The binder covered a patch of the transcription elongation factor GreA made mostly of strands and loops, where exposed hydrophobic side chains lay among charged ones. It was a 66-residue helical minibinder that met this surface mainly through its second and third helices. All structures and binding effects described here were computed, and only experiments could confirm them.

Target sequence: MEKVPMTLRGEQMLRTELERLLKLRPQISEAIAEARELGDLKENAEYHAAREEQGICEAQIRDIEYKLSVAQVIDVTKMENTGKVIFGSTVTLIDVDTDEEKTYQIVGDDEADIKAGRISVSSPIARGLIGKMEGDEVAIQTPGGAKDFEIDRVEYI

Starting binder sequence: GLSEADMSLIERAEEVMEENPELFPDGYDPSELVAFLKAVGYINDDEEISDDDLDEAARLYKQNQQ

Predicted structure:
């Protein structure tokens, strides 16, 4: 079975959302029961709306449970930093032409947030970085073409 | 099912685990090490992992479990 990498933060966020949905489940069941008491189920708009909400909630629960079941949780803070770029590491890049510095953490697909400096492991930038070492130069495909970066620092934080 | 490449890597992982009993005192499942290697990015479609990288990854795998 193929595992999907996930940060410790990502796991915690999914478990928190799962807990919220599990608490919502009985509230939806109560709403269905109350709507049922209003009369004819075939013509009861409140009943049909509550059933739709139940379906959405159950689908979300199944999706999160699946994601957690296939997740390989990686906590780089437990690991000796060898300077290798791996999933979960934080990489500081220097554009060799401009000397501009950029820092990214490589995270799971569902955890990406470019404004917070988190890039998906499947992104072109991350694919060019994985497996490289601190001090390496890499060519990364960008919308403006291939650019050369130096891996200035790799941190497991 | 596992691919032929996965089965070969599992055999190499088994050897690494057997050669490092201090890291794996309670037994081992080499398929879990392979899954870890894929998750952290040591393995991609076009790259064969070196024996040195496999040894390093085994140590990282144990560190991640703690």
């Amino acid at each position: 079975m193929e595992k999907v990498p996930m940060t410790l933060r990502g796991e915690q966020m999914l478990r928190t959302e799962l807990e919220r949905l599990l608490k919502l489940r009985p509230q939806i069941s109560e709403a269905i029961a109350e709507a049922r008491e209003l009369g004819d189920l075939k013509e009861n708009a409140e009943y049909h709306a509550a059933r739709e909400e139940q379906g959405i909630c159950e689908a979300q629960i199944r999706d999160i449970e699946y994601k957690l079941s296939v997740a390989q949780v990686i906590d780089v803070t437990k690991m000796e930093n060898t300077g290798k770029v791996i999933f979960g590491s934080t990489v500081t890049l220097i554009d060799v032409d401009t000397d501009e510095e950029k820092t990214y953490q490589i995270v799971g697909d569902d955890e990406a947030d470019i404004k917070a400096g988190r890039i998906s492991v499947s992104s072109p930038i991350a694919r060019g970085l994985i497996g490289k070492m601190e001090g390496d130069e890499v060519a990364i495909q960008t919308p403006g073409g291939a650019k050369d970066f130096e891996i200035d620092r790799v941190e497991y934080i | 099912g596992l691919s032929e490449a996965d089965m070969s890597l599992i055999e190499r992982a088994e050897e690494v685990m057997e050669e490092n009993p201090e890291l794996f005192p309670d037994g081992y499942d080499p398929s879990e090490l392979v899954a870890f290697l894929k998750a952290v990015g040591y393995i991609n479609d076009d790259e064969e992992i070196s024996d040195d990288d496999l040894d390093e990854a085994a140590r990282l795998y144990k560190q991640n479990q703690q």

In the starting model, binder Phe36, Ala39 and Val40 on helix 2 rested against target Pro5, Gln72, Ile74 and Met79, and Tyr42 in the following loop lay on target Lys84 and Ile86. Helix 3 ran alongside target Met79, Glu80 and Thr82, with binder Asp53 forming a salt bridge to target Lys84. Each variant was compared with its parent, the best design up to that point.

## Variant 1: position 55

Asp55Glu left predicted affinity about the same. This helix 3 residue had no steady contact with GreA in either form, so the longer side chain kept its charge without finding a partner. The starting design remained the parent.

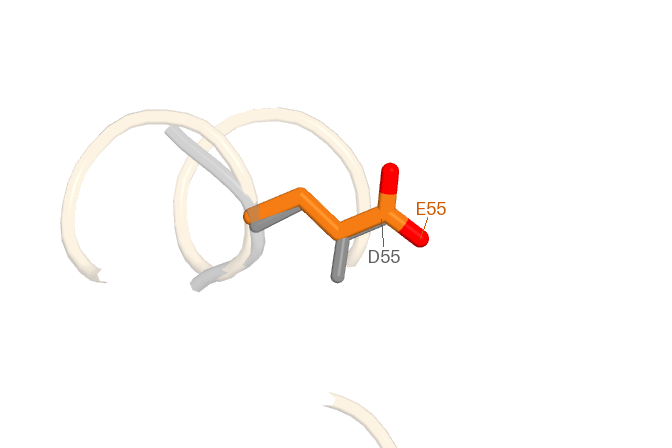
Asp55Glu, with no target residue near enough to draw; close-ups show the old side chain in gray, the new in orange and target residues in blue. Throughout, dashed lines are the polar contacts of just the one model drawn; only those that persist from model to model count as bonds in the text.

## Variant 2: position 28

With Tyr28Gln, predicted affinity was higher, and the substitution was carried forward. Neither the aromatic ring nor the polar amide at this loop position made lasting contact with the target. The contacts therefore did not explain the gain, which may have arisen within the binder itself.

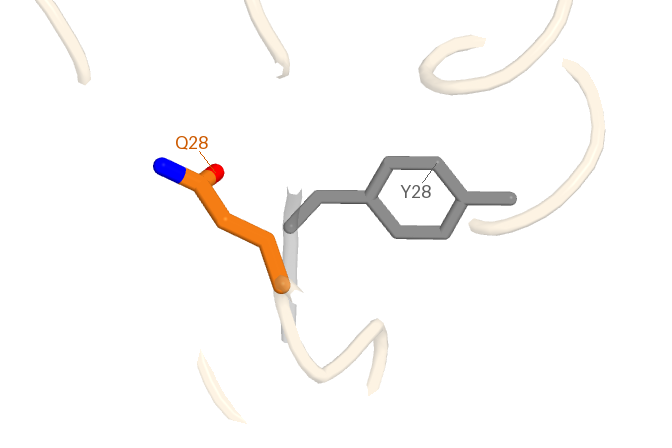
Tyr28Gln, with no target residue close enough to appear.

## Variant 3: position 53

Asp53Ser lowered predicted affinity and was dropped. In this parent, the helix 3 aspartate only grazed target Lys84, and serine lost even that contact. A negative charge near a lysine can help without a steady salt bridge, which may explain the cost of a short, neutral side chain.

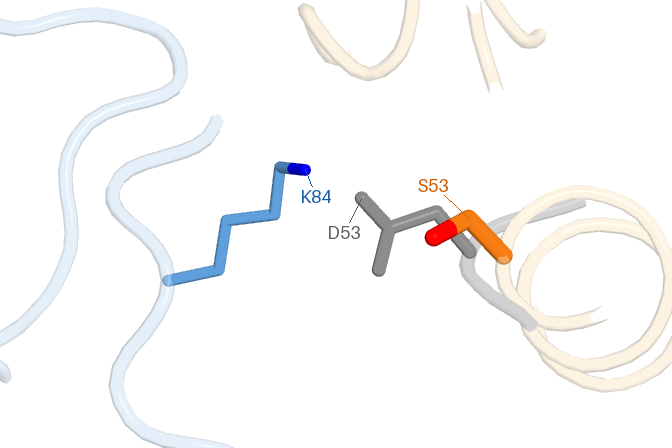
Asp53Ser beside target Lys84.

## Variant 4: position 40

The modelled interface improved with Val40Ile, which joined the parent. Both residues packed against target Ile74 from helix 2 and made a backbone-to-backbone hydrogen bond with target Phe87. Isoleucine keeps valine's branched shape and adds a carbon, so it plausibly filled this hydrophobic site more fully.

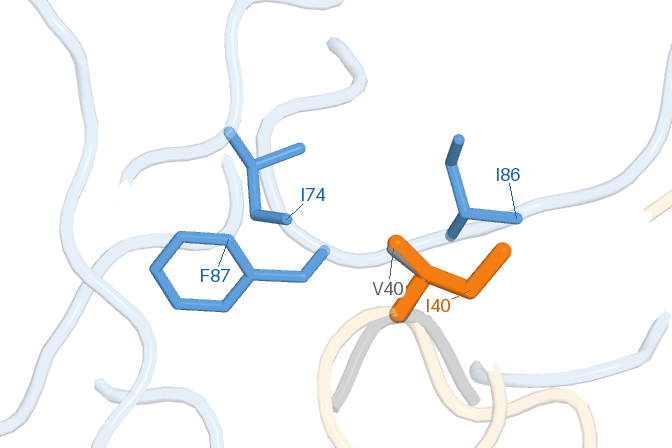
Val40Ile among target Ile74, Ile86 and Phe87.

## Variant 5: positions 2, 35, 39 and 42

Leu2Tyr/Ala35Arg/Ala39Pro/Tyr42Ala gave far lower predicted affinity and was discarded. The variant could not be placed reliably on GreA. In the parent, binder Ala39 had packed on target Gln72 and Tyr42 on target Lys84 and Ile86, while Leu2 only brushed target Met1 and Ala35 had no steady partner. Proline could have distorted helix 2, and alanine removed the ring at 42, but neither effect was isolated.

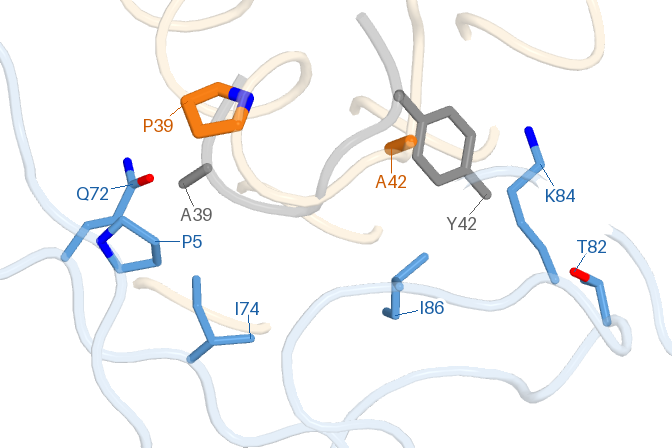
Ala39Pro and Tyr42Ala with target Pro5, Gln72, Ile74, Lys84 and Ile86.

## Variant 6: positions 36, 56, 60 and 64

Under Phe36Tyr/Glu56Thr/Leu60Val/Asn64Ala the modelled interface deteriorated sharply, and the parent stood. No dependable binding arrangement emerged. Binder Phe36, Leu60 and Asn64 had all packed on target Met79, with Asn64 also hydrogen bonding to the backbone of target Val73 and Asp75, and Glu56 to target Thr82. Shortening the helix 3 side chains while adding a hydroxyl at 36 probably disturbed too much of this arrangement at once.

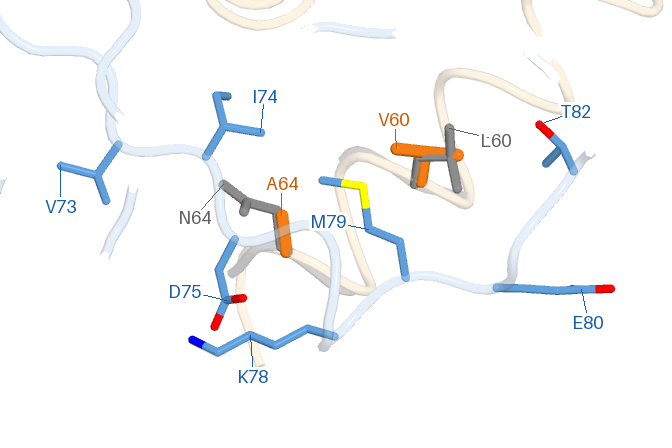
Asn64Ala and Leu60Val, laid onto the parent's pose, with target Val73, Ile74, Asp75, Met79 and Thr82.

## Variant 7: position 39

Predicted affinity was lower with Ala39Asn, so alanine stayed. It had simply packed against target Gln72, whereas asparagine hydrogen bonded to Gln72 and to the backbone of target Lys3, and packed on target Pro5. Binder Phe36, a helical turn away, lost its packing on target Ile74. The new polar contacts may not have repaid that loss and the cost of stripping water from an amide.

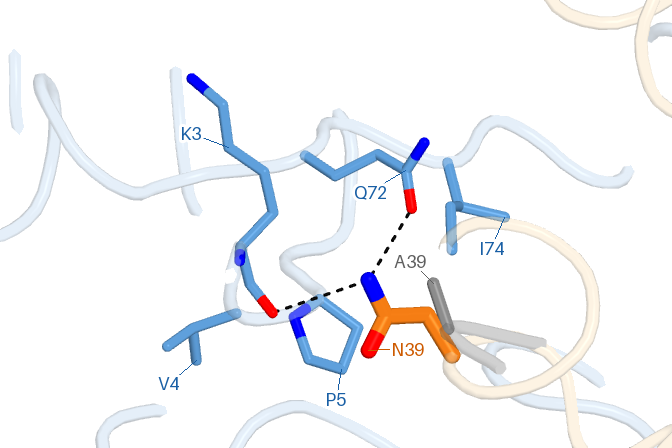
Ala39Asn with target Lys3, Pro5, Gln72 and Ile74.

## Variant 8: position 35

Ala35Thr made no clear difference to predicted affinity and was not kept. Alanine on helix 2 had no steady target contact, while threonine hydrogen bonded to the backbone of target Met1 and packed on target Lys3. Chain ends are often mobile, which could make such contacts worth little.

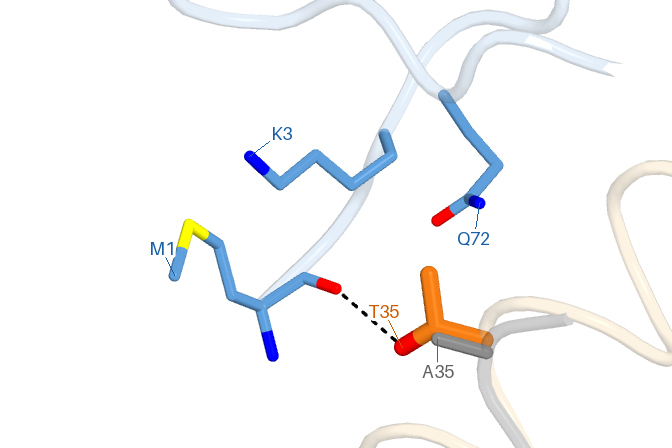
Ala35Thr near target Met1, Lys3 and Gln72.

## Variant 9: position 37

Leu37Ala raised predicted affinity and became part of the parent. Although it followed Phe36 on helix 2, this residue had no steady target contact before or after. The smaller side chain might have changed how the helix settled within the binder, but the contacts offered no explanation.

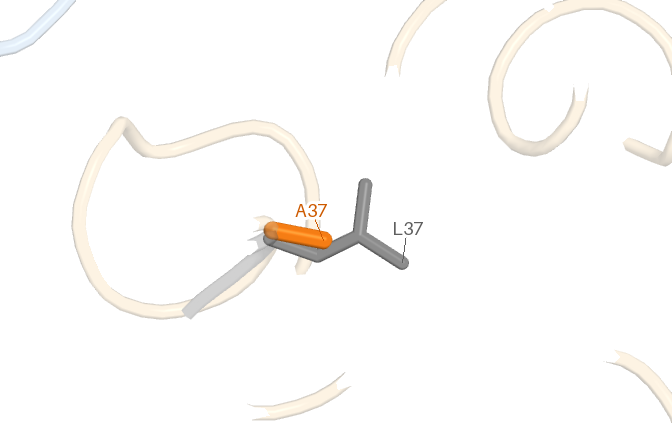
Leu37Ala, with no target residue in drawing range.

## Variant 10: positions 38, 40, 42 and 66

Lys38Tyr/Ile40Val/Tyr42Asp/Gln66Trp was set aside with much lower predicted affinity. Its position on the target was uncertain. Binder Lys38 and Gln66 had only skimmed target Glu2 and Lys78, respectively, but Ile40 in this parent packed on both target Ile74 and Ile86, and Tyr42 on Lys84 and Ile86. Less hydrophobic cover and a new charge near Ile86 were plausible causes, though the substitutions could not be separated.

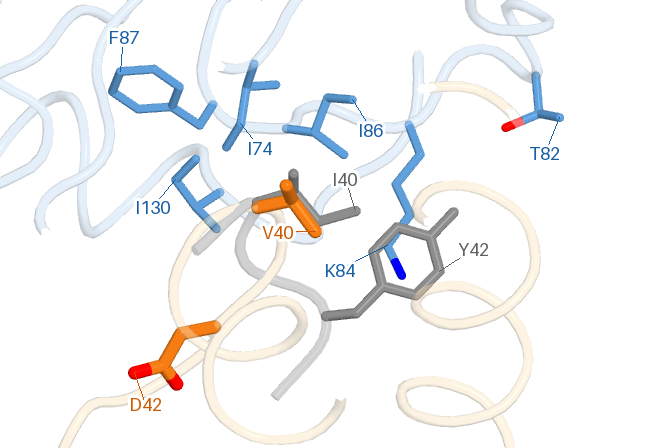
Ile40Val and Tyr42Asp with target Ile74, Lys84, Ile86 and Phe87.

## Variant 11: position 39

Ala39Asn, now in the parent carrying Ala37, left predicted affinity essentially unchanged and was not adopted. Alanine here made only glancing contact with target Pro5, Gln72 and Phe87. Asparagine again bonded to Gln72 and the Lys3 backbone and packed on Pro5, and binder Phe36 again lost target Ile74. The same exchange of contacts had been unfavorable earlier, suggesting that its balance depended on the surrounding binder.

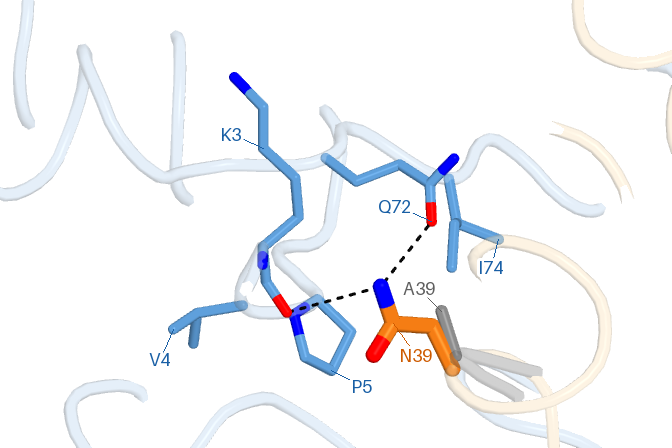
Ala39Asn alongside target Lys3, Val4, Pro5, Gln72 and Ile74.

## Variant 12: positions 32, 35, 40 and 42

Glu32Gln/Ala35Val/Ile40Met/Tyr42Phe made the modelled interface deteriorate greatly, and the parent was retained. The binder shifted, with Gln32 and Val35 newly packing on target Lys3. Met40 traded target Ile74 for Met79, kept Ile86, and hydrogen bonded through its backbone to Lys84, while binder Ala39 took over the backbone bond to target Phe87. Phe42 lost Ile86 and scarcely reached Lys84.

On helix 3, binder Glu56 lost its packing on target Thr82, and Gln63 lost target Met79 and Glu80. The new contacts apparently could not replace the original fit, though no single substitution could be blamed.

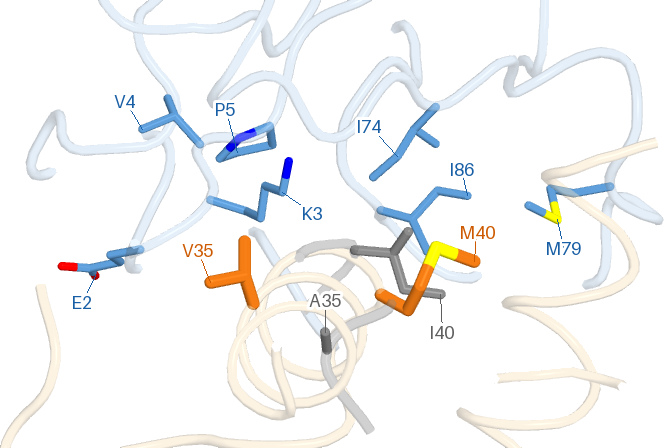
Ile40Met and Ala35Val with target Lys3, Ile74, Met79 and Ile86.

## Variant 13: positions 36, 38, 53 and 63

Predicted affinity fell steeply with Phe36Tyr/Lys38Arg/Asp53His/Gln63Val, which went no further. The model gave no trustworthy placement. Binder Phe36 had packed on target Ile74 and Met79, and Gln63 had packed on Met79 and bonded to the Glu80 backbone, a bond valine's side chain cannot make. Lys38 and Asp53 had made only light contacts. Phe36Tyr also appeared in variant 6, making the added hydroxyl a suspect, but it was never tested alone.

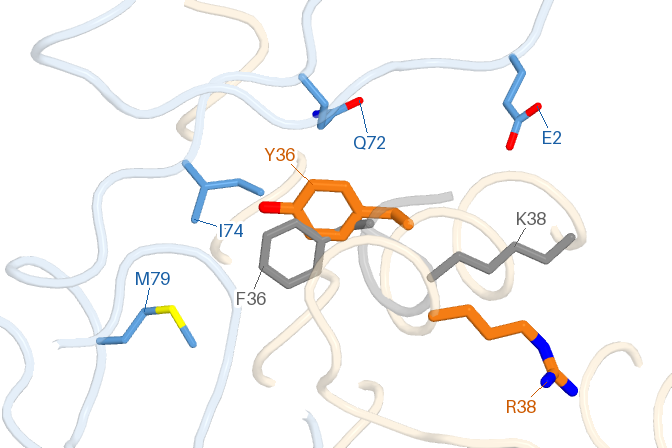
Phe36Tyr and Lys38Arg with target Glu2, Gln72, Ile74 and Met79.

## Variant 14: position 66

With Gln66Arg, predicted affinity held roughly level, and the parent kept glutamine. This last binder residue had only brushed target Lys78, whereas arginine formed backbone-mediated hydrogen bonds with it. Bonds from a flexible terminus may have been too easily replaced by water to matter.

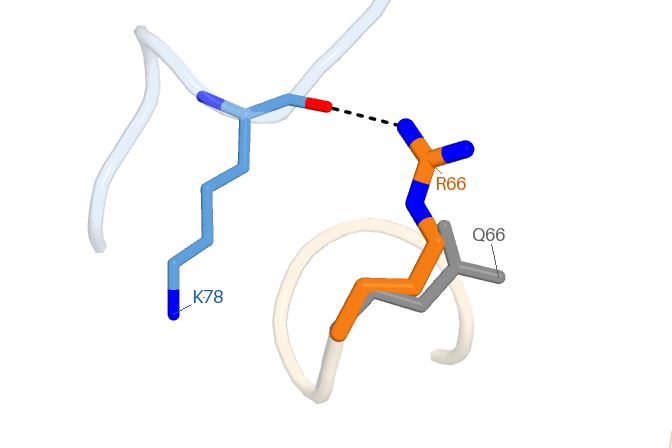
Gln66Arg next to target Lys78.

## Variant 15: position 40

Ile40Tyr gave far lower predicted affinity and was rejected. Isoleucine had fitted against target Ile74 and Ile86 while its backbone bonded to Phe87, but no convincing complex was obtained with tyrosine. The large, rigid ring probably could not fit where the backbones approached so closely.

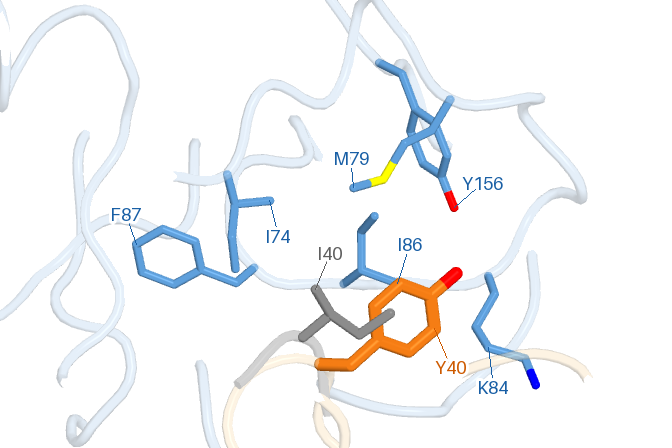
Ile40Tyr with target Ile74, Met79, Lys84, Ile86, Phe87 and Tyr156.

## Variant 16: position 40

Ile40Val lowered predicted affinity, so isoleucine stayed. Valine preserved the packing on target Ile74 and the backbone bond to Phe87 but did not reach Ile86, and binder Phe36 lost Ile74. This reversal agreed with variant 4 and supported the inference that the extra carbon completed the hydrophobic packing.

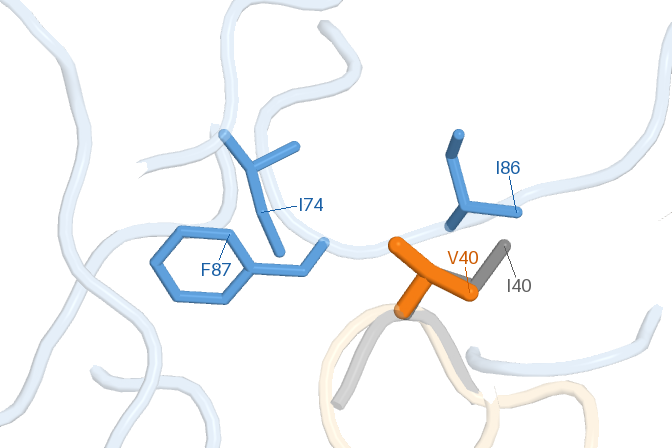
Ile40Val among target Ile74, Ile86 and Phe87.

## Variant 17: position 36

The modelled interface deteriorated markedly with Phe36Met, which was not retained. Methionine still packed on target Ile74 and Met79, but binder Ile40 lost Ile74 and its backbone bond to Phe87, and Tyr42 lost target Ile86. Binder Ala39 picked up the Phe87 bond, and Ala35 and Asn64 gained contacts with target Lys3 and Lys78, respectively. The flat, rigid phenyl ring seemed to seat helix 2 in a way that a flexible chain could not.

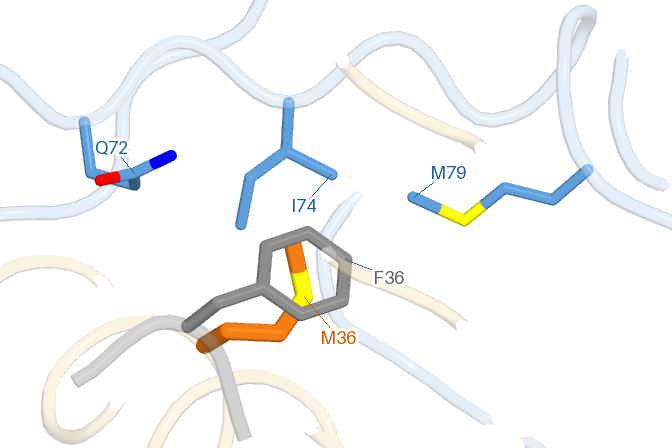
Phe36Met against target Gln72, Ile74 and Met79.

## Variant 18: positions 6, 35, 39 and 53

Asp6Glu/Ala35Thr/Ala39Asn/Asp53Glu had higher predicted affinity and replaced the parent. Position 6 on helix 1 made no steady target contact in either form, and Thr35 lightly touched target Glu2, Lys3 and Gln72. Asn39 repeated its contacts with Lys3, Pro5 and Gln72, again with binder Phe36 losing target Ile74. Glu53 formed a salt bridge with target Lys84, which aspartate had only grazed, and binder Asp45 gained one with target Arg127.

Neither Ala35Thr nor Ala39Asn had helped alone, so glutamate's longer reach was an attractive explanation, but the gain could be assigned only to the combination.

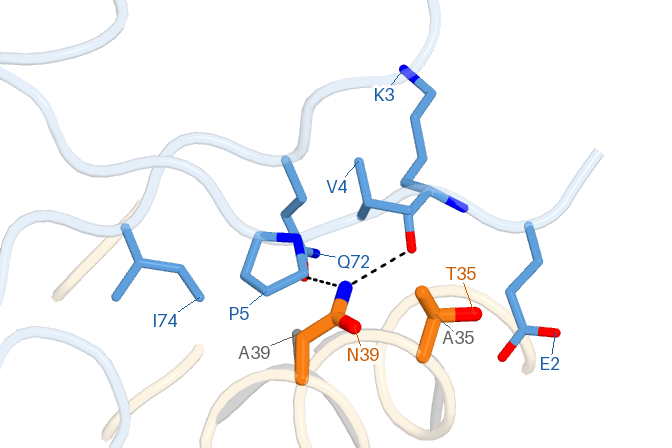
Ala39Asn and Ala35Thr with target Glu2, Lys3, Pro5, Gln72 and Ile74.

## The resulting design

Variant 18 was the best design overall, with a confidently modelled interface and far higher predicted affinity than the start. It carried Asp6Glu/Tyr28Gln/Ala35Thr/Leu37Ala/Ala39Asn/Val40Ile/Asp53Glu.

Final binder sequence: GLSEAEMSLIERAEEVMEENPELFPDGQDPSELVTFAKNIGYINDDEEISDDELDEAARLYKQNQQ

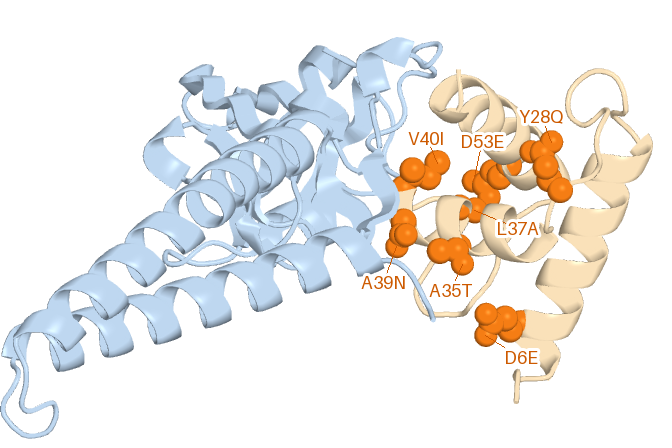
The final complex, with the target pale blue, the binder pale orange and side chains that differ from the start as orange spheres.

## What GreA asked of a binder

The predictions favored a closely fitted hydrophobic center over target Ile74, Met79 and Ile86. The firmest preferences were for phenylalanine at binder position 36, which ended on target Gln72 and Met79, and for isoleucine at 40, with its backbone bonded to target Phe87. Binder Tyr42 covered target Lys84 and Ile86, while Glu56 rested on Thr82. Binder Leu60, Gln63 and Asn64 surrounded target Met79, the two amides also bonding to the target backbone. These positions from 42 onward were changed only in groups, so their individual requirements remained less certain.

Around that center, the models favored complementary charges: an acid at binder position 53 facing target Lys84 and, in the final complex, Asp45 facing Arg127 and Lys38 facing Glu2. Asn39 accompanied a predicted gain only in combination, while Gln28 and Ala37 helped without steady target contact.

The predictions argued against methionine at 36, valine or tyrosine at 40, serine at 53, and replacing several central residues at once. Extra hydrogen bonds near the chain ends brought no predicted benefit on their own, and were no reason to give up the packing of Phe36 and Ile40.